# Tuning a nanobody against a bacterial TetR-type protein

The target is a bacterial HTH tetR-type domain-containing protein: MTLLNVAEPKPTRKGQASNAEVFRSAARLMVKKGYGGTSISDIAQAVGMTKAGLYHHIAGKQDLLFQILQHAHDEMERLVIEPAKQMGDPEHRLIEITRRHVRGILDGGLEFTLLYRERHHLDDAQQETIALRTRAYLALVGATLQELAMEGKLRDLDIQIGTIHLLKTISGIADWYPMFSEINEDHLVEQTVNFGLSAVLKR

The starting binder is a nanobody (VHH): EVQLVESGGGQVETGGSLRLSCQASGSISSISIMAWFRQRPGKEREFVATINLVTGRKTYGSSVKGRFTISRDNAKSTVYLQMNSLKPEDTAVYYCYAYQWYSSSWGQGTQVTVSS

Predicted complex (target, then binder):
């Protein structure tokens, strides 16, 4: 049973943490302290469990990292990718990809994609699984830019590099936004959409 | 690596119809877009039609809209271009194109000649 399949769990009586709480607490610690800097004891303390209790939820720190990344990609699929596939107009699709991705970071679930930088702690099969999911998202955005180019709407740019810059701009919000949390979230979303679209579309 | 093989070109009279085929092989699961381009005598290669294989969206060049239809057969890994109401101006070499994240591929081209 993975922590990622638990819907909106509620706190139970004292001393029990939901799978979702374990997942979120571990992910936050790993973002803040890095994979190597986060111990099983740190996670257990954060969720109010013993280490033995925590091991009923996870097989170890490496397994937990893999589950966190799989969850982040599941959320990307649900919040961003699947809706985008239903949008025929590539400019509208690009706007919604950007808006939904930024919103997902701010509302939670997608900020943990930053832990992709820790993927070298995973085994080869796990790394390949995560890489395939990452490439699928890159391919969706790249194809959207290619469609815009075929319609004469794209700036003269390399589509791979443009896609990477756009997605790094969006994903980087998770790194810096906590330092500036006074920024209105709706405003940040719209400004990021405007910034990203202006970078790739013709004036 | 993706290989694209066009077929179905040939000679046809004005007002006639022709169907081009493009069969893709190799690492085809990552292809996001398939398209047709053409190169008319003395002209640069120009866009004809595209299909986004993820969304299903089809787009056509203005000179062929309403006359040409792009379609696909996923079971055969094949994309078609149905060309109706052909005009002498449609005489060109028609090229299949496939876009993937890491690369794009072109077919060898197939000649279409529309006679008066």
């Amino acid at each position: 049973m993975t922590l990622l399949n638990v819907a909106e769990p509620k706190p139970t009586r004292k001393g029990q943490a939901s799978n979702a709480e374990v997942f979120r607490s571990a992910a936050r610690l790993m973002v803040k302290k890095g994979y190597g800097g986060t111990s099983i004891s740190d996670i257990a303390q954060a969720v109010g469990m013993t280490k033995a209790g925590l091991y009923h939820h996870i097989a170890g720190k490496q397994d937990l990292l893999f589950q966190i990344l799989q969850h982040a990609h599941d959320e990307m699929e649900r919040l961003v990718i699947e809706p985008a596939k239903q949008m025929g107009d590539p400019e509208h699709r690009l706007i919604e990809i950007t808006r939904r991705h930024v919103r997902g970071i701010l509302d939670g679930g997608l900020e943990f994609t930053l832990l992709y930088r820790e993927r070298h702690h995973l085994d080869d099969a796990q790394q390949e699984t995560i890489a395939l999911r990452t490439r699928a998202y890159l391919a969706l955005v790249g194809a959207t830019l290619q469609e815009l180019a075929m319609e004469g709407k794209l700036r003269d740019l390399d589509i791979q590099i443009g896609t990477i810059h756009l997605l790094k701009t969006i994903s980087g919000i998770a790194d810096w936004y906590p330092m500036f949390s006074e920024i209105n979230e709706d405003h940040l979303v719209e400004q990021t959409v405007n910034f990203g679209l202006s970078a790739v579309l013709k004036r | 690596e993706v290989q694209l093989v066009e077929s179905g070109g040939g000679q046809v009279e004005t007002g006639g119809s022709l169907r081009l085929s493009c069969q893709a092989s190799g690492s085809i699961s990552s292809i996001s877009i398939m398209a047709w381009f053409r190169q008319r005598p003395g002209k640069e290669r120009e866009f004809v039609a595209t299909i986004n294989l993820v969304t299903g969206r089809k787009t056509y060049g203005s000179s062929v809209k309403g006359r040409f239809t792009i379609s696909r057969d996923n079971a055969k890994s094949t994309v078609y271009l149905q060309m109706n109401s052909l005009k002498p101006e449609d005489t060109a070499v028609y090229y299949c194109y496939a876009y993937q994240w890491y690369s794009s591929s072109w077919g060898q081209g197939t000649q279409v000649t529309v006679s008066s």

The site is mostly helical. Target residues A139, G142 and A143 form a low patch beside the larger L138 and L140. Target Q146, E147, M150 and E151 follow, with flanking surfaces at K85 to R93 and I159 to I164. The binder covers this area with its three CDR loops and framework residues F37 and F47.

All structures and outcomes here come from computed models of the complex, not from measurements. Each variant is compared with the working design, the best so far.

## Variant 1: Y102->I

Binder Y102, in CDR3, rests against target R135. Isoleucine here is predicted to destabilize the complex and is not kept. No reliable pose emerges, but a flat ring may suit arginine better than a branched chain does.

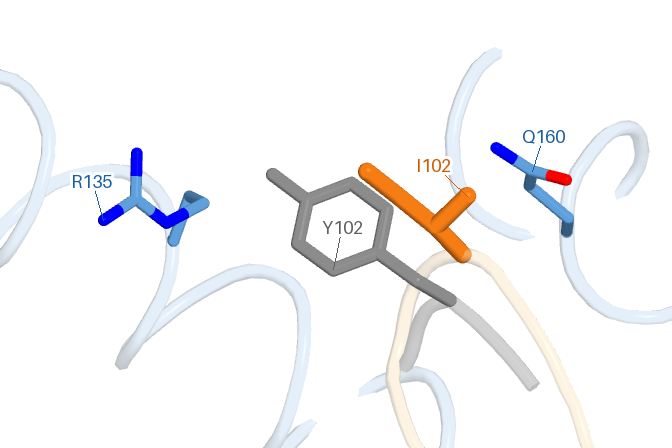
Y102->I near target R135 and Q160, with the old side chain gray, the new one orange and target residues blue. Here and below, any dashes link polar atoms that lie close in one sampled model; a bond that most other predictions lack is treated as absent in the text.

## Variant 2: W101->G

Binder W101 spans target L138, A139, Q160, T163 and I164, and its backbone hydrogen-bonds to Q160. Glycine is predicted to destabilize the complex greatly, so tryptophan stays. The binder cannot be placed confidently, plausibly because CDR3 loses a broad hydrophobic surface and gains flexibility.

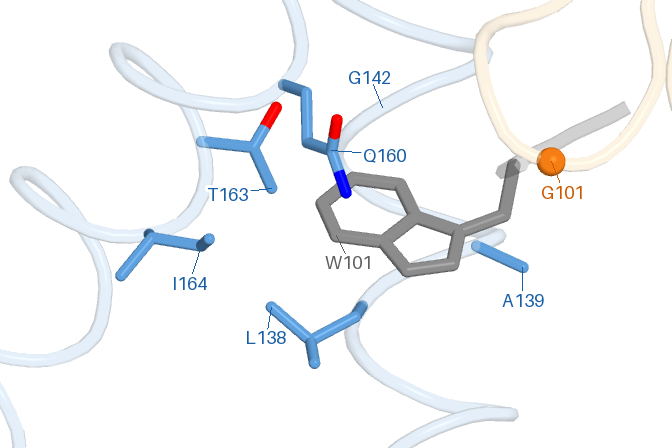
W101->G with target L138, Q160, T163 and I164.

## Variant 3: V54->L

In CDR2, V54 touches target K85. Leucine is predicted to stabilize the complex greatly and enters the working design. It contacts target A139 and L140 instead, suggesting that the longer chain reaches a better hydrophobic seat.

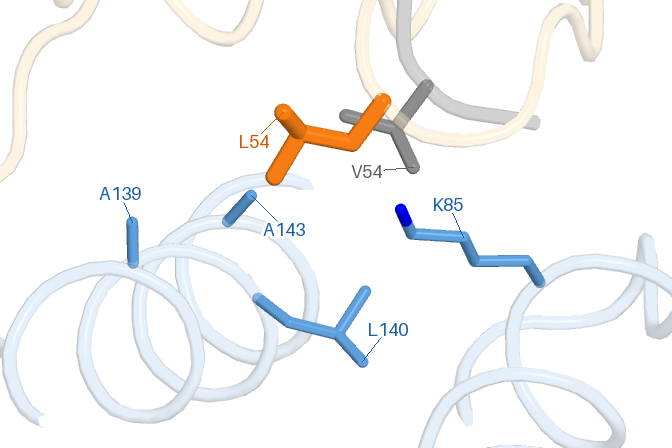
V54->L with target K85, A139 and L140.

## Variant 4: Y99->W

Binder Y99, in CDR3, lies over target G142, A143 and Q146. The mutation is predicted to stabilize the complex and is carried forward. Tryptophan keeps the same partners, although binder L54 loses target A139. The wider ring probably covers the low patch more fully.

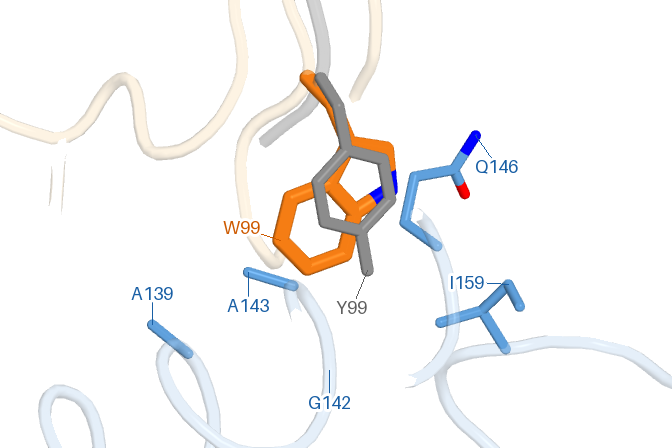
Y99->W with target G142, A143 and Q146.

## Variant 5: T55->I

In CDR2, T55 now sits against target K85 and R93. Predicted stability is essentially unchanged with isoleucine, so threonine remains. Both contacts persist, and binder W99 adds target I159. The threonine hydroxyl therefore seems dispensable.

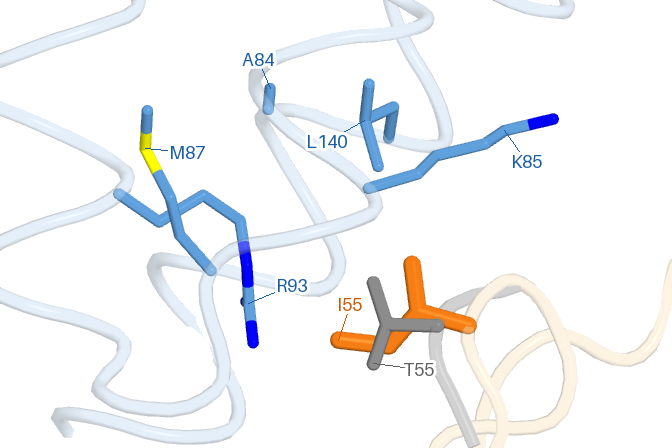
T55->I with target K85 and R93.

## Variant 6: I33->F/L54->P

Binder I33, in CDR1, contacts target A143, E147 and M150, while binder L54 meets target L140. Together the mutations are predicted to destabilize the complex severely, and both are dropped.

F33 trades target A143 for Q146, and P54 retains target L140. Some contacts form elsewhere, but binder Y97 loses target M150 and binder W99 loses target A143. The bulky ring may displace its neighbors, or proline may distort CDR2.

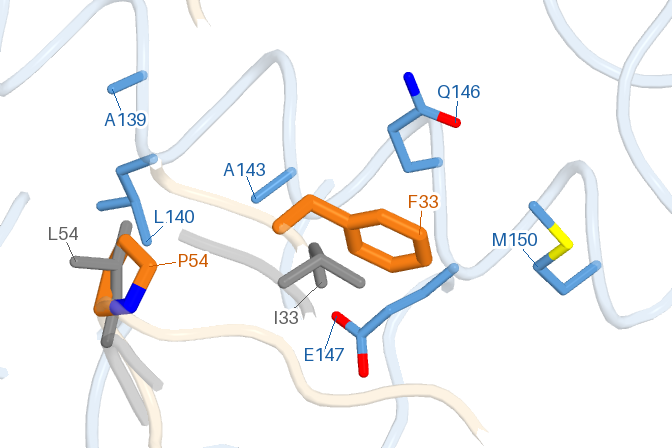
I33->F/L54->P with target L140, A143, Q146, E147 and M150.

## Variant 7: L54->F/Y97->R

Binder L54 touches target L140, and Y97 in CDR3 touches target M150. A large predicted destabilization leaves the working design as it is.

F54 reaches target K85, A139, L140 and A143, but R97 finds no lasting partner. Binder F37 also loses target M150, and binder W99 loses target G142 and A143. Disrupted aromatic packing may outweigh the gains, though neither mutation is tested alone.

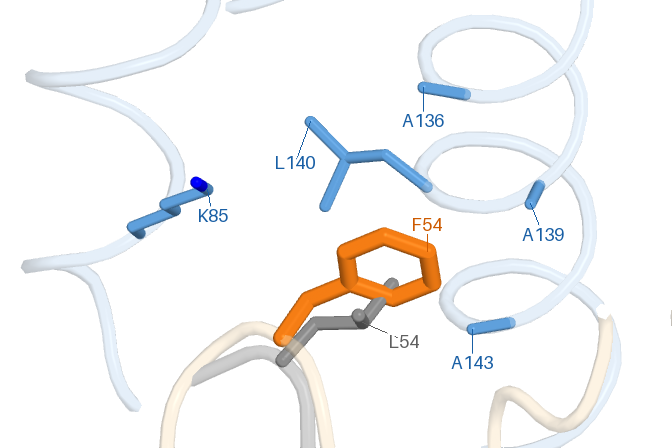
L54->F with target K85, A139, L140 and A143.

## Variant 8: N52->R/W101->F

In CDR2, N52 hydrogen-bonds to target E147, while binder W101 covers target L138, A139, G142, Q160, T163 and I164. This pair is predicted to destabilize the complex strongly and is discarded. Without a dependable pose, the cause is uncertain: arginine may be too long despite its complementary charge, or phenylalanine too small.

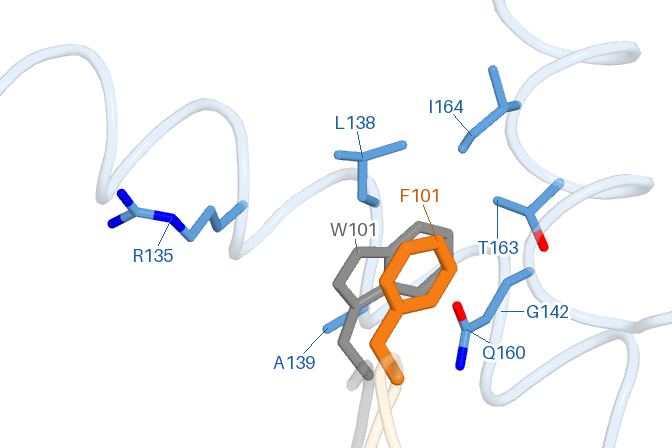
W101->F with target L138, Q160, T163 and I164.

## Variant 9: T50->Q

Binder T50, in CDR2, borders target M150. Glutamine makes little difference to predicted stability and is not adopted. It touches target E147 as well as M150, and binder R57 gains a salt bridge to E147. These extra contacts bring no evident benefit.

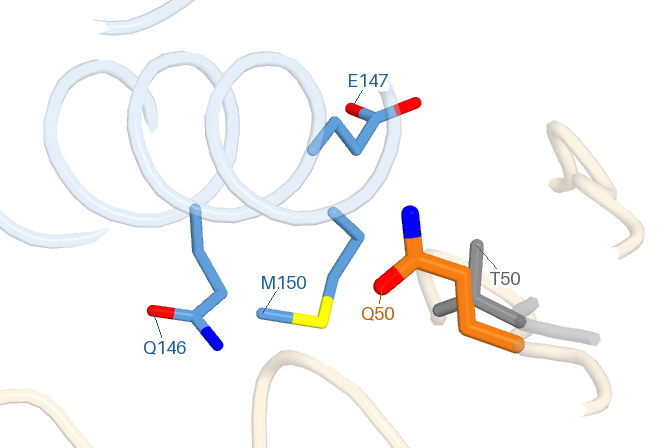
T50->Q with target Q146, E147 and M150.

## Variant 10: S32->W

In CDR1, S32 only grazes target A139 and A143. Tryptophan is predicted to destabilize the complex markedly, so serine stays. W32 settles on target A139, while binder L54 shifts from target L140 to A139. Crowding may push that leucine off its seat.

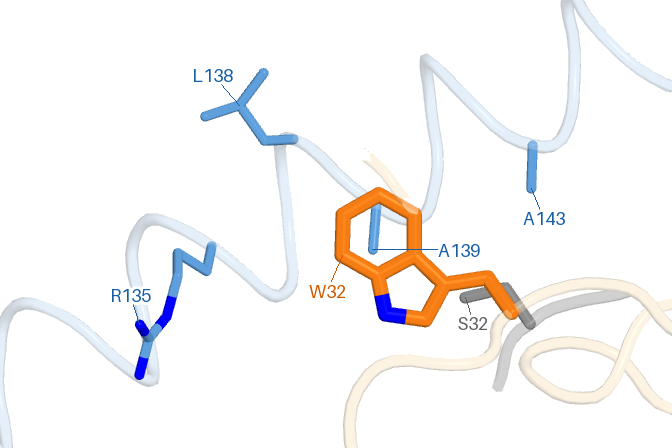
S32->W with target A139 and A143.

## Variant 11: T55->M/W99->I

Binder T55 meets target K85 and R93, and binder W99 covers target G142, A143 and Q146. The combination is predicted to destabilize the complex greatly and is set aside. No trustworthy pose results. Losing the broad ring is a plausible cause, but methionine could also contribute.

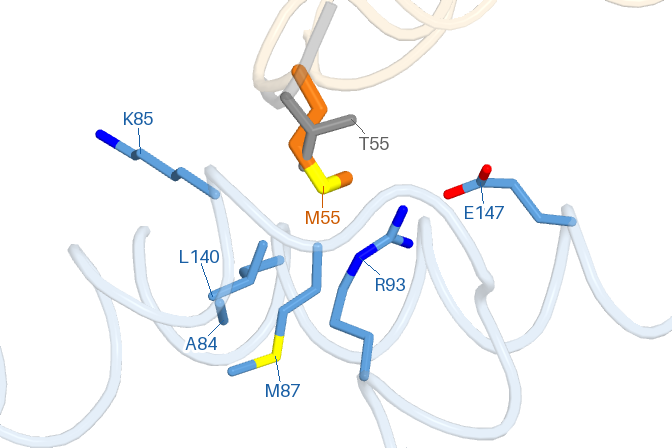
T55->M with target K85, M87 and R93.

## Variant 12: I33->L/T55->K

Binder I33 lies against target A143, E147 and M150, and binder T55 against target K85 and R93. These mutations are predicted to destabilize the complex sharply, and the pair is rejected. The pose is unresolved, though lysine beside two positive target residues could be repelled.

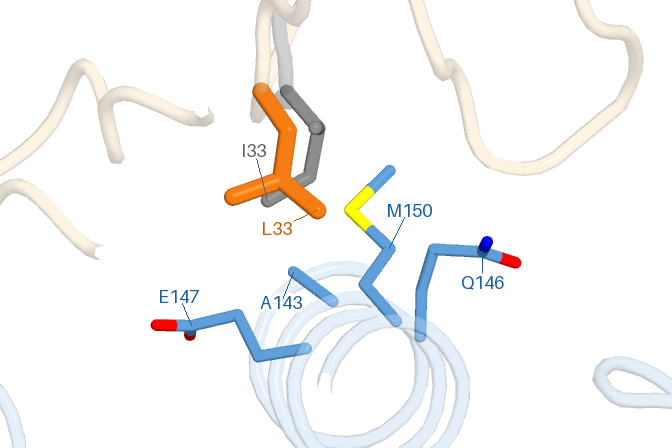
I33->L with target A143, E147 and M150.

## Variant 13: I33->L/L54->I

Binder I33 again starts on target A143, E147 and M150, with binder L54 on target L140. This exchange of isomers is predicted to stabilize the complex, and both mutations join the working design.

L33 touches target Q146 and M150, I54 reaches target K85, A139 and L140, and binder Y97 gains a hydrogen bond to target Q146. Altered branching probably improves the fit, though the credit cannot be divided. Because L33 is tolerated here, binder K55 becomes the likelier problem in variant 12.

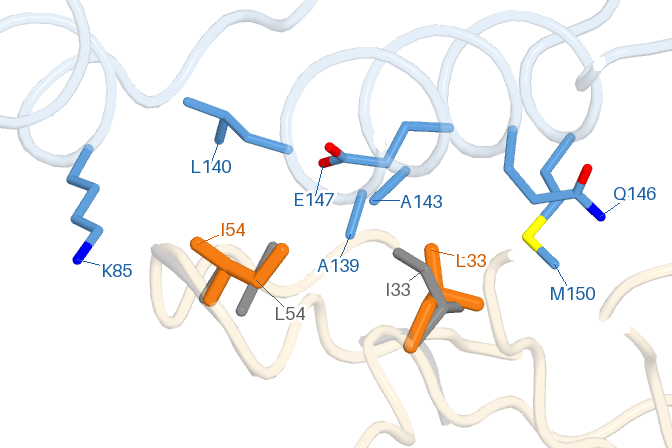
I33->L/L54->I with target K85, A139, L140, Q146 and M150.

## Variant 14: T59->R/Q100->T

In CDR2, T59 touches target E151, whereas Q100 in CDR3 has no consistent partner. The pair is predicted to stabilize the complex and is kept.

R59 forms salt bridges with target D89 and E151 and rests on target P90, despite the nearby positive charge of target K153. Binder R57 moves its hydrogen bond from the backbone of target G88 to that of K85, and binder L33 trades target M150 for A143 and E147. T100 still lacks a partner, so the salt bridges are the likelier explanation, although no variant isolates them.

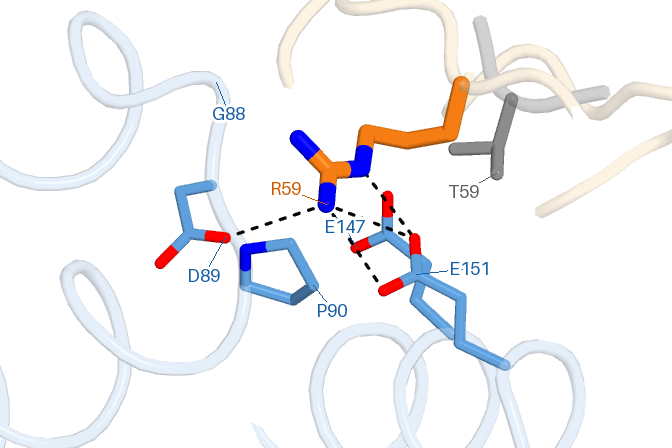
T59->R with target D89, P90 and E151.

## Variant 15: L33->M/N52->V

Binder L33 contacts target A143, Q146 and E147, and binder N52 hydrogen-bonds to that glutamate. Changing both is predicted to destabilize the complex greatly, so neither mutation is retained.

M33 exchanges target A143 for M150. V52 touches target E147 without the hydrogen bond, and binder R57 loses its hydrogen bonds to target K85 and Q86. These polar losses may explain the result, but either mutation could be responsible.

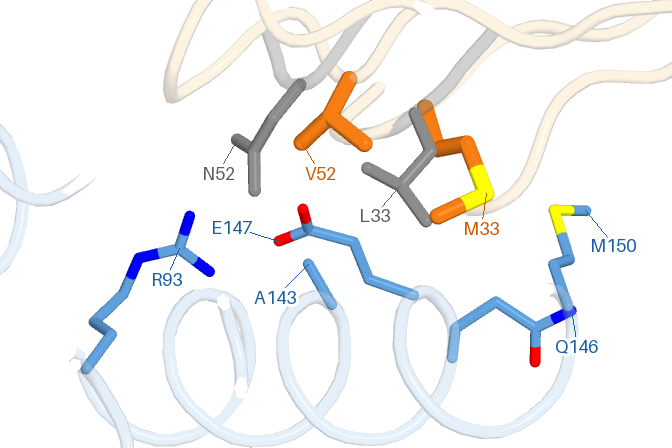
L33->M/N52->V with target A143, Q146, E147 and M150.

## The resulting design

The best design overall is variant 14: EVQLVESGGGQVETGGSLRLSCQASGSISSISLMAWFRQRPGKEREFVATINLITGRKRYGSSVKGRFTISRDNAKSTVYLQMNSLKPEDTAVYYCYAWTWYSSSWGQGTQVTVSS

Relative to the start it carries I33->L/V54->I/T59->R/Y99->W/Q100->T, which together are predicted to stabilize the complex greatly.

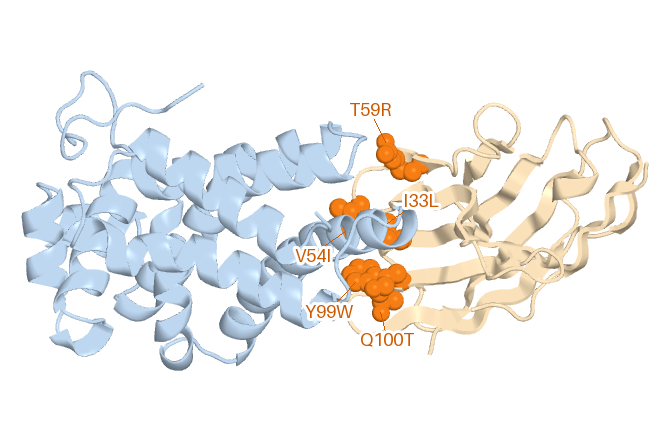
The final complex, with the target pale blue, the binder pale orange and side chains that differ from the start as orange spheres.

## What this target wants from a binder

The predictions favor broad aromatic side chains in CDR3: W99 over target G142 and A143, W101 against target L138, T163 and I164, and tyrosine rather than isoleucine at 102. They favor medium aliphatic chains at binder 33 and 54, with L33 near target A143 and I54 on target A139 and L140. Binder A35, F37, F47, T50 and Y97 surround target M150.

On the polar side, the favored design keeps binder N52 bonded to target E147, binder R57 bonded to target K85 and Q86, and binder R59 paired with target D89 and E151. Binder position 55 accepts threonine or isoleucine.

The predictions argue against tryptophan at binder 32 and glycine at 101. Less certainly, because these mutations come in pairs, they also disfavor phenylalanine or methionine at 33, replacing N52, proline or phenylalanine at 54, positive charge at 55 or 97, and smaller side chains in place of either CDR3 tryptophan.